Target, a glycine zipper family protein from Bacteroidota (possibly one domain of it): MKLSEAQAFFSNLIEDTNKKSELKVYQGFTQILSSLEKRGLTDEQVHAIESHLDGLDLTANTDNRKKYLKGKLNEFSTYLRNEFSLITEGYYTSIGLAYGLVFGPGIGLTFGTAFGAIGISIGLSIGAGLGMTLGMMYGAMKDAEVKRQGRVLA

Starting design, a minibinder of 93 residues: NKKEEIKKKYEKLKIGLEIQIFLFKINAPQHEYLKKMVKEIEEDDDDDDDDDLDEIDFNKKVAYKAMKIVLAIQKIQFKINDKELKELEKELN

In silico complex, binder last:
Amino acid sequence: MKLSEAQAFFSNLIEDTNKKSELKVYQGFTQILSSLEKRGLTDEQVHAIESHLDGLDLTANTDNRKKYLKGKLNEFSTYLRNEFSLITEGYYTSIGLAYGLVFGPGIGLTFGTAFGAIGISIGLSIGAGLGMTLGMMYGAMKDAEVKRQGRVLA
Amino acid sequence: NKKEEIKKKYEKLKIGLEIQIFLFKINAPQHEYLKKMVKEIEEDDDDDDDDDLDEIDFNKKVAYKAMKIVLAIQKIQFKINDKELKELEKELN
């Protein structure tokens, strides 16, 4: 599937729907495809992406098109990240949030228990607060760096 | 000596609970930020399962669930420690 054909396919789907959730999926695709077209990709890179799009089978007849294409959007985004180092906006901030809040409270709890029974809650508070703050800061710094490198898909 | 020991335990717990309240005031805005962020994800969905969340939305939901668990544990621990503080206060009076 050519990049232009994929763009036209999703533009038609956008015109045919009023539902926000469907529109979000289809617009997610058109935003990525538009960003790719604006890049100075080589013919080899374009052919690789178009071959991957063929394998996604975007025009397949399915009972739930929105759910099917949402899964394919995730596959396509992962492909571009892994093979071309291209990310969607806010990618590293989201990772920082998740890891900071998954691990931060446990780390804080470990040190907090040194303060007796009261330390459980104090440690969790500090761990969650610092985990979120530091995770978001580190992630935002990574997102900004990637954006300066031109690797963010609009 | 026994009353002095109880007084020391009371003062330590009182200070700890004051610190806990201060830290909760810091964590509460963080929780509200995460809650609003996840609400925006859910308001844009029709009735779909969460099976196919994009990685960014999944990470946001994971962060929110983690903070929610932390706050639930903090609430329980605060109730236990506040009850103990009131019992020590009764013993000093």

The site was a largely helical face of the target. A greasy stretch including L97, L101, I118, I122 and M132 was dotted with small polar residues such as S94, S121 and S125, and flanked by the positively charged K24, K67, K70 and R81. The binder laid two helices across the greasy stretch and turned the acidic segment joining them toward the positive charges. All structures and binding outcomes described here were computed rather than measured. Each round was built on the best design so far, called the baseline, and compared with it.

Round 1, K12I/E55D, was strongly disfavored by the calculation. Binder K12 had only grazed target F115, and isoleucine found no lasting partner. In the second helix, E55 had formed a salt bridge with target R81 while leaning on target Y91. Aspartate, one carbon shorter, kept the bridge but lost the ring contact, suggesting that reach mattered as well as charge. The starting design remained the baseline.

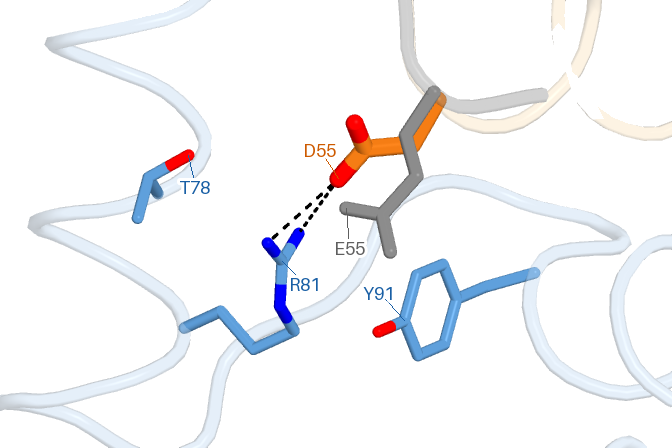
E55D near target T78, R81 and Y91, with the old side chain in gray, the new one in orange and target residues in blue. Dashes in these pictures mark polar contacts in a single prediction; some don't hold up in repeat predictions, and the text doesn't count them.

Round 2, N27S/L53I, was predicted to weaken binding. In the binder's first helix, N27 had hydrogen-bonded to both the side chain and backbone of target S125, whereas serine, probably too short, made no regular contact. Loop position 53 held target N74 through its backbone, a bond that isoleucine preserved. Neither replacement was kept.

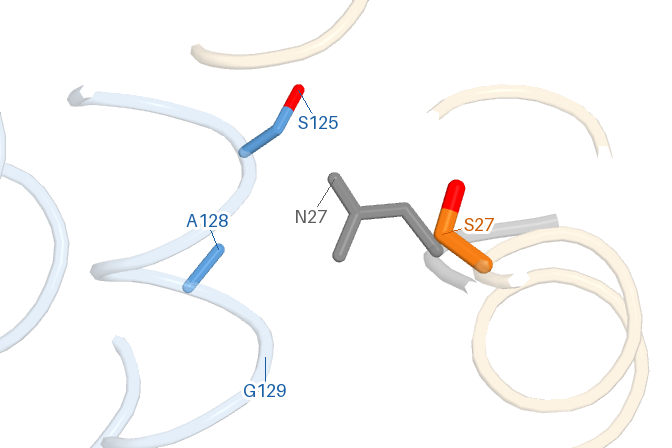
N27S with target S125, A128 and G129.

Round 3, E55R/N59A, was predicted to be severely damaging and was discarded. The complex could not be modelled reliably, so there were no new contacts to read. Arginine may have been repelled by target R81, and alanine could not supply the hydrogen bond that binder N59 had made to target S94.

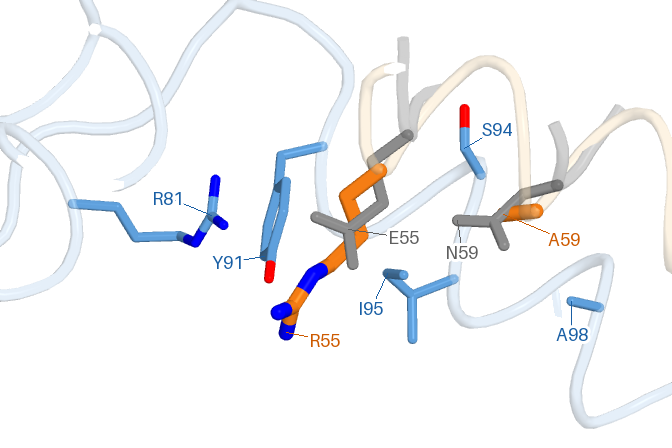
E55R/N59A with target R81, Y91, S94, I95 and A98.

In round 4, the calculation disfavored L23M/Q30Y. Binder L23 had nestled among target I122, S125 and I126, but unbranched methionine missed I126. Tyrosine retained Q30's contact with target M132 and hydrogen bond to T133, but merely rested against G129, whose backbone the glutamine had bonded. Either change might have disturbed the first helix, which also lost its contact with target I118. The baseline stood.

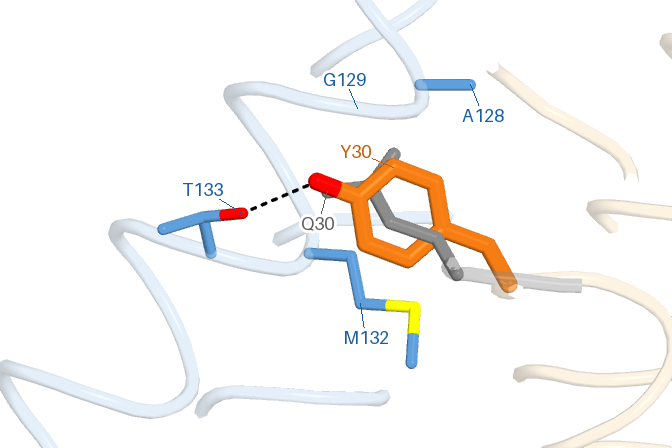
Q30Y with target A128, G129, M132 and T133.

Round 5 brought D45L/N59R, which was predicted to weaken binding and was dropped. Leucine gave up the salt bridge from binder D45 to target K70 and only brushed target S21. Arginine lay across target S94, I95 and A98 without asparagine's hydrogen bond to S94, so a compact amide may have suited that spot better. Farther away, binder N27 let go of target S125.

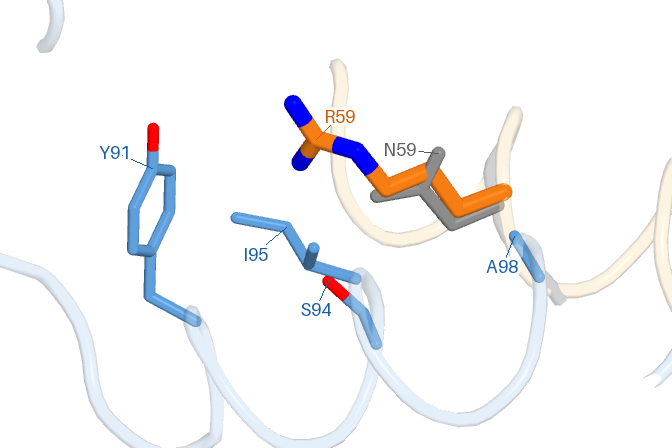
N59R with target Y91, S94, I95 and A98.

M37F/A66L, in round 6, was predicted to weaken binding greatly. Binder M37 had rested on target L97, but phenylalanine made no persistent contact. Leucine at binder position 66 reached target V102 in addition to L101. The extra bulk may have shifted the helices, since binder L17 also lost target I118. The pair was set aside.

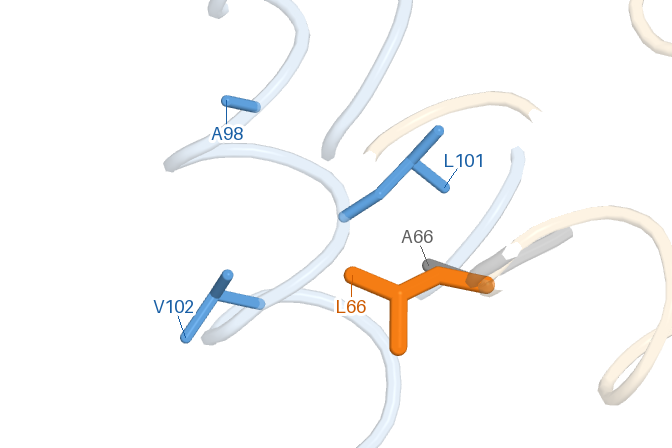
A66L with target A98, L101 and V102.

Round 7, D45N/N81L, was predicted to be tolerated, with little net change. Neutral asparagine lost the bridge to target K70, while leucine touched target I118 as binder N81 had. Elsewhere, binder Q74 gained hydrogen bonds to target S121, perhaps offsetting the loss. The baseline was unchanged.

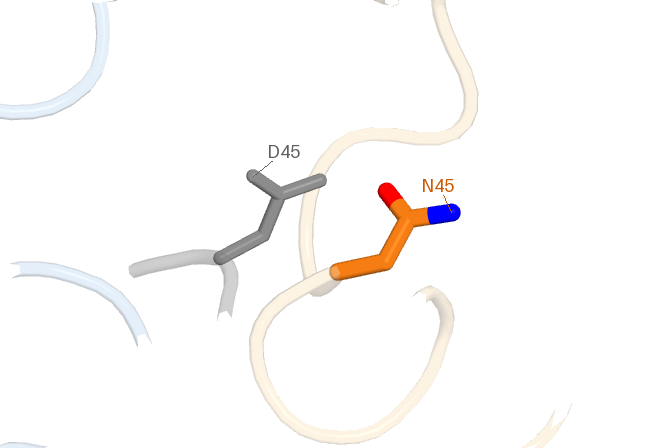
D45N, with the old binder laid onto the new pose and no target residue near enough to draw.

The calculation heavily disfavored round 8, E55R/V70S. Arginine still touched target Y91 but put a positive charge beside target R81. Binder V70 had fitted against target P105, L124 and A128, and the smaller, polar serine kept only P105. Charge repulsion and poorer hydrophobic packing were both plausible causes, and neither replacement went forward.

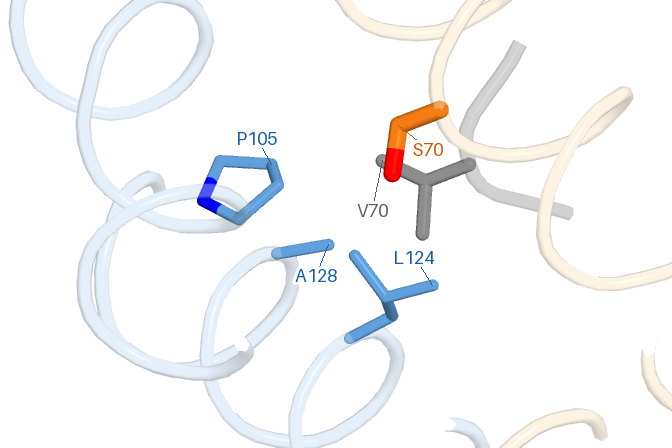
V70S with target P105, L124 and A128.

Round 9, L23H/Q30V, was predicted to be highly damaging and was not retained. No trustworthy arrangement of the complex emerged. Histidine may have been too polar for the patch around target I122, and valine could not reproduce glutamine's hydrogen bonds to target G129 and T133.

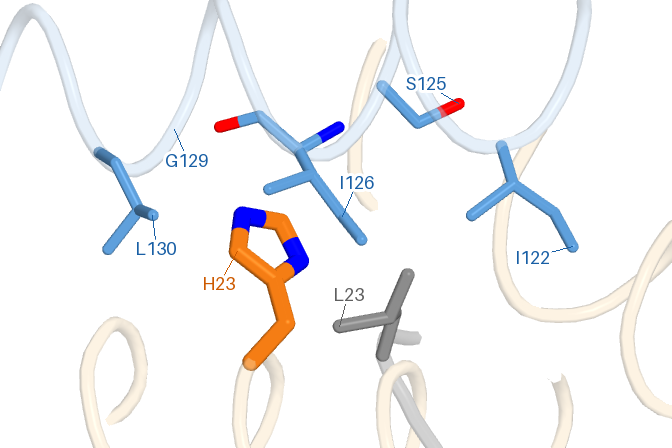
L23H with target I122, S125, I126, G129 and L130.

For round 10, D54S/V62I, predicted binding was essentially unchanged. Both positions lay at the fringe of the interface. Serine skimmed target N74 as aspartate had, and isoleucine brushed target V102, where valine had brushed both A98 and V102. Such light contacts probably contributed little, and the baseline stayed.

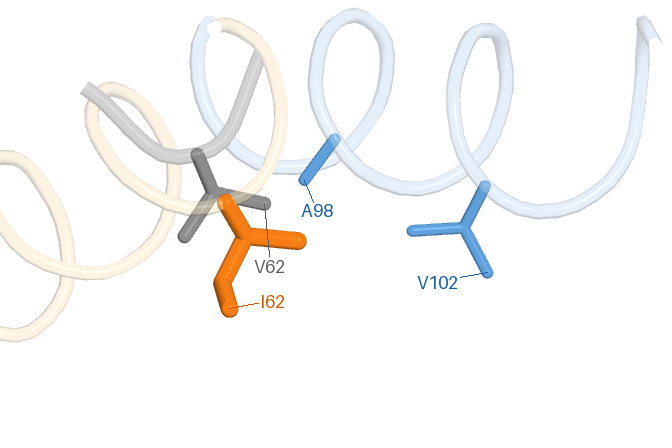
V62I with target A98 and V102.

Round 11, Y33D/N59L, was sharply disfavored by the calculation and gave no dependable model of the complex. Binder Y33 had covered target M132 and M136, greasy neighbors likely to suit a charged aspartate poorly. Leucine resembled N59 in size but could not hydrogen-bond to target S94. The pair was abandoned.

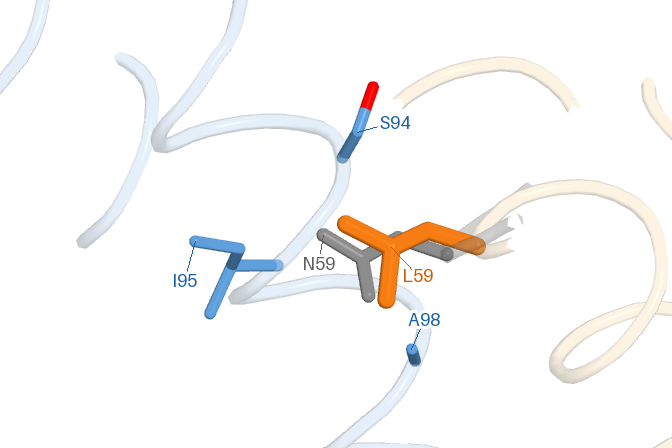
N59L with target S94, I95 and A98.

In round 12, L23H/D46Q was predicted to be damaging. Histidine stayed against target S125 and I126 but lost I122. In the binder's loop, glutamine gave up D46's hydrogen bond to target S21 and only grazed target K66. Neither was kept. The smaller setback than in round 9 hinted that Q30V had added to the damage there.

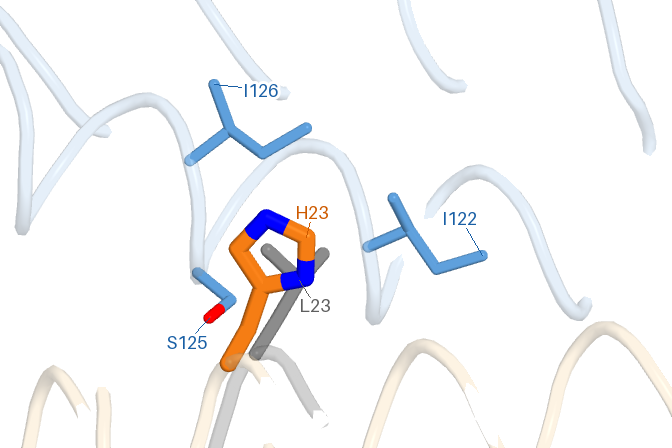
L23H with target I122, S125 and I126.

Round 13, M37I/D57E, was predicted to strengthen binding. Isoleucine touched target L97 more lightly than methionine had. At binder position 57, the longer glutamate moved the salt bridge from target K24 to K70, which binder D45 released, while binder D44 settled against target S21. Glutamate may have reached the lysines more comfortably, but the contacts did not clearly explain the gain, and neither replacement was tested alone. This design became the baseline.

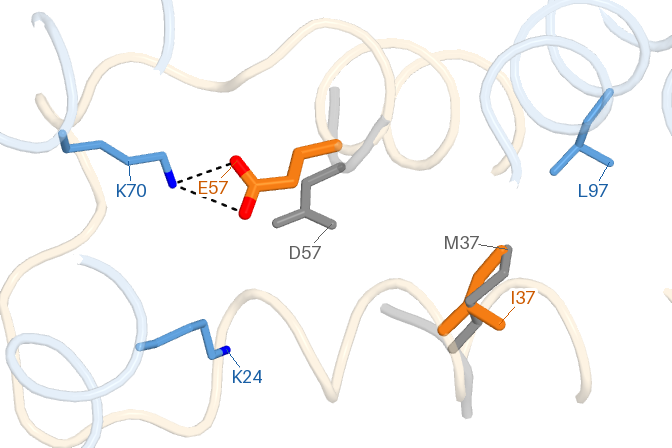
M37I/D57E with target K24, K70 and L97.

Round 14, D45N/N81H, was predicted to be advantageous. Binder D45 no longer had a regular partner, and asparagine there made a backbone hydrogen bond to target K66. Binder N81 by now only skimmed target I118, whereas histidine lay against A117 and I118 and hydrogen-bonded to the A117 backbone. Its ring could offer both surface and a polar bond, although the credit belonged to the pair. Binder Q20 also gained hydrogen bonds to target I122 and S125, as N27 loosened its hold on S125. Both replacements joined the baseline.

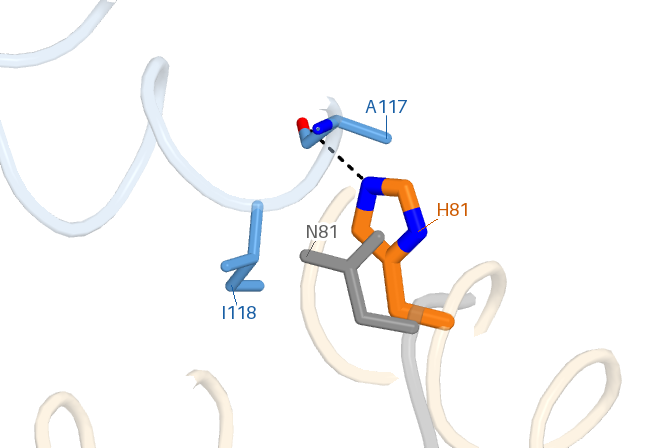
N81H with target A117 and I118.

Round 15, D52S/I56E, was disfavored by the calculation. Binder D52 had lain against target K67 with a backbone bond to target N74, contacts that faded with serine. Glutamate kept I56's contact with target S94 but lost Y91, as did neighboring binder E55. A hydrophobic side chain probably suited that ring better, and the baseline was retained.

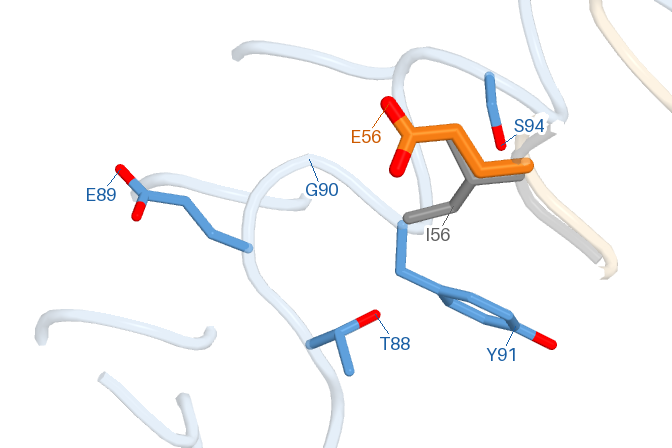
I56E with target T88, E89, G90, Y91 and S94.

In round 16, L34F/E55V was predicted to weaken binding substantially. Binder L34 had sat among target L97, L101 and M132, and the bulkier phenylalanine lost L101. Valine still touched target Y91 but gave up both the hydrogen bond to it and the salt bridge to target R81. Neither replacement was adopted.

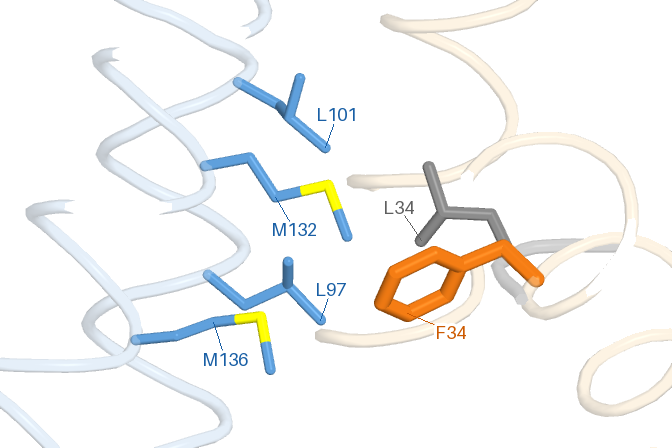
L34F with target L97, L101, M132 and M136.

The best design overall came from round 14 and carried M37I/D45N/D57E/N81H. It was predicted to bind better than the start, with a confidently modelled interface.

Final sequence: NKKEEIKKKYEKLKIGLEIQIFLFKINAPQHEYLKKIVKEIEEDNDDDDDDDLDEIEFNKKVAYKAMKIVLAIQKIQFKIHDKELKELEKELN

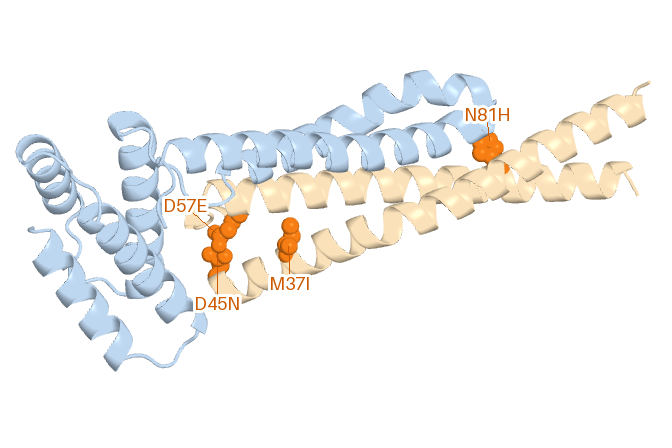
The whole final complex, with the target in pale blue, the binder in pale orange and side chains that differ from the start as orange spheres.

Because replacements came in pairs, the preferences at single positions remained inferences. Along the target's greasy stretch, the predictions favored closely fitting hydrophobic side chains on the binder: L23 against target I122, Y33 over M132 and M136, L34 among L97, L101 and M132, and V70 against P105 and L124. They favored amides at binder positions 27, 30 and 59, hydrogen-bonding to target S125, G129/T133 and S94 respectively. Binder H81 beside target A117 and I118 was part of a favored pair.

Toward the charged flank, the predictions favored glutamate at binder position 55, long enough to engage both target R81 and Y91, with hydrophobic I56 beside it. The best design also kept the binder's loop aspartates at 46, 49 and 52 and paired its E57 with target K70, while positions 45, 54 and 62 allowed some variation. The predictions argued against positive charge facing target R81, polar or charged replacements for the hydrophobic anchors, added bulk at binder positions 34, 37 and 66, and side chains unable to keep the hydrogen bond to target S94.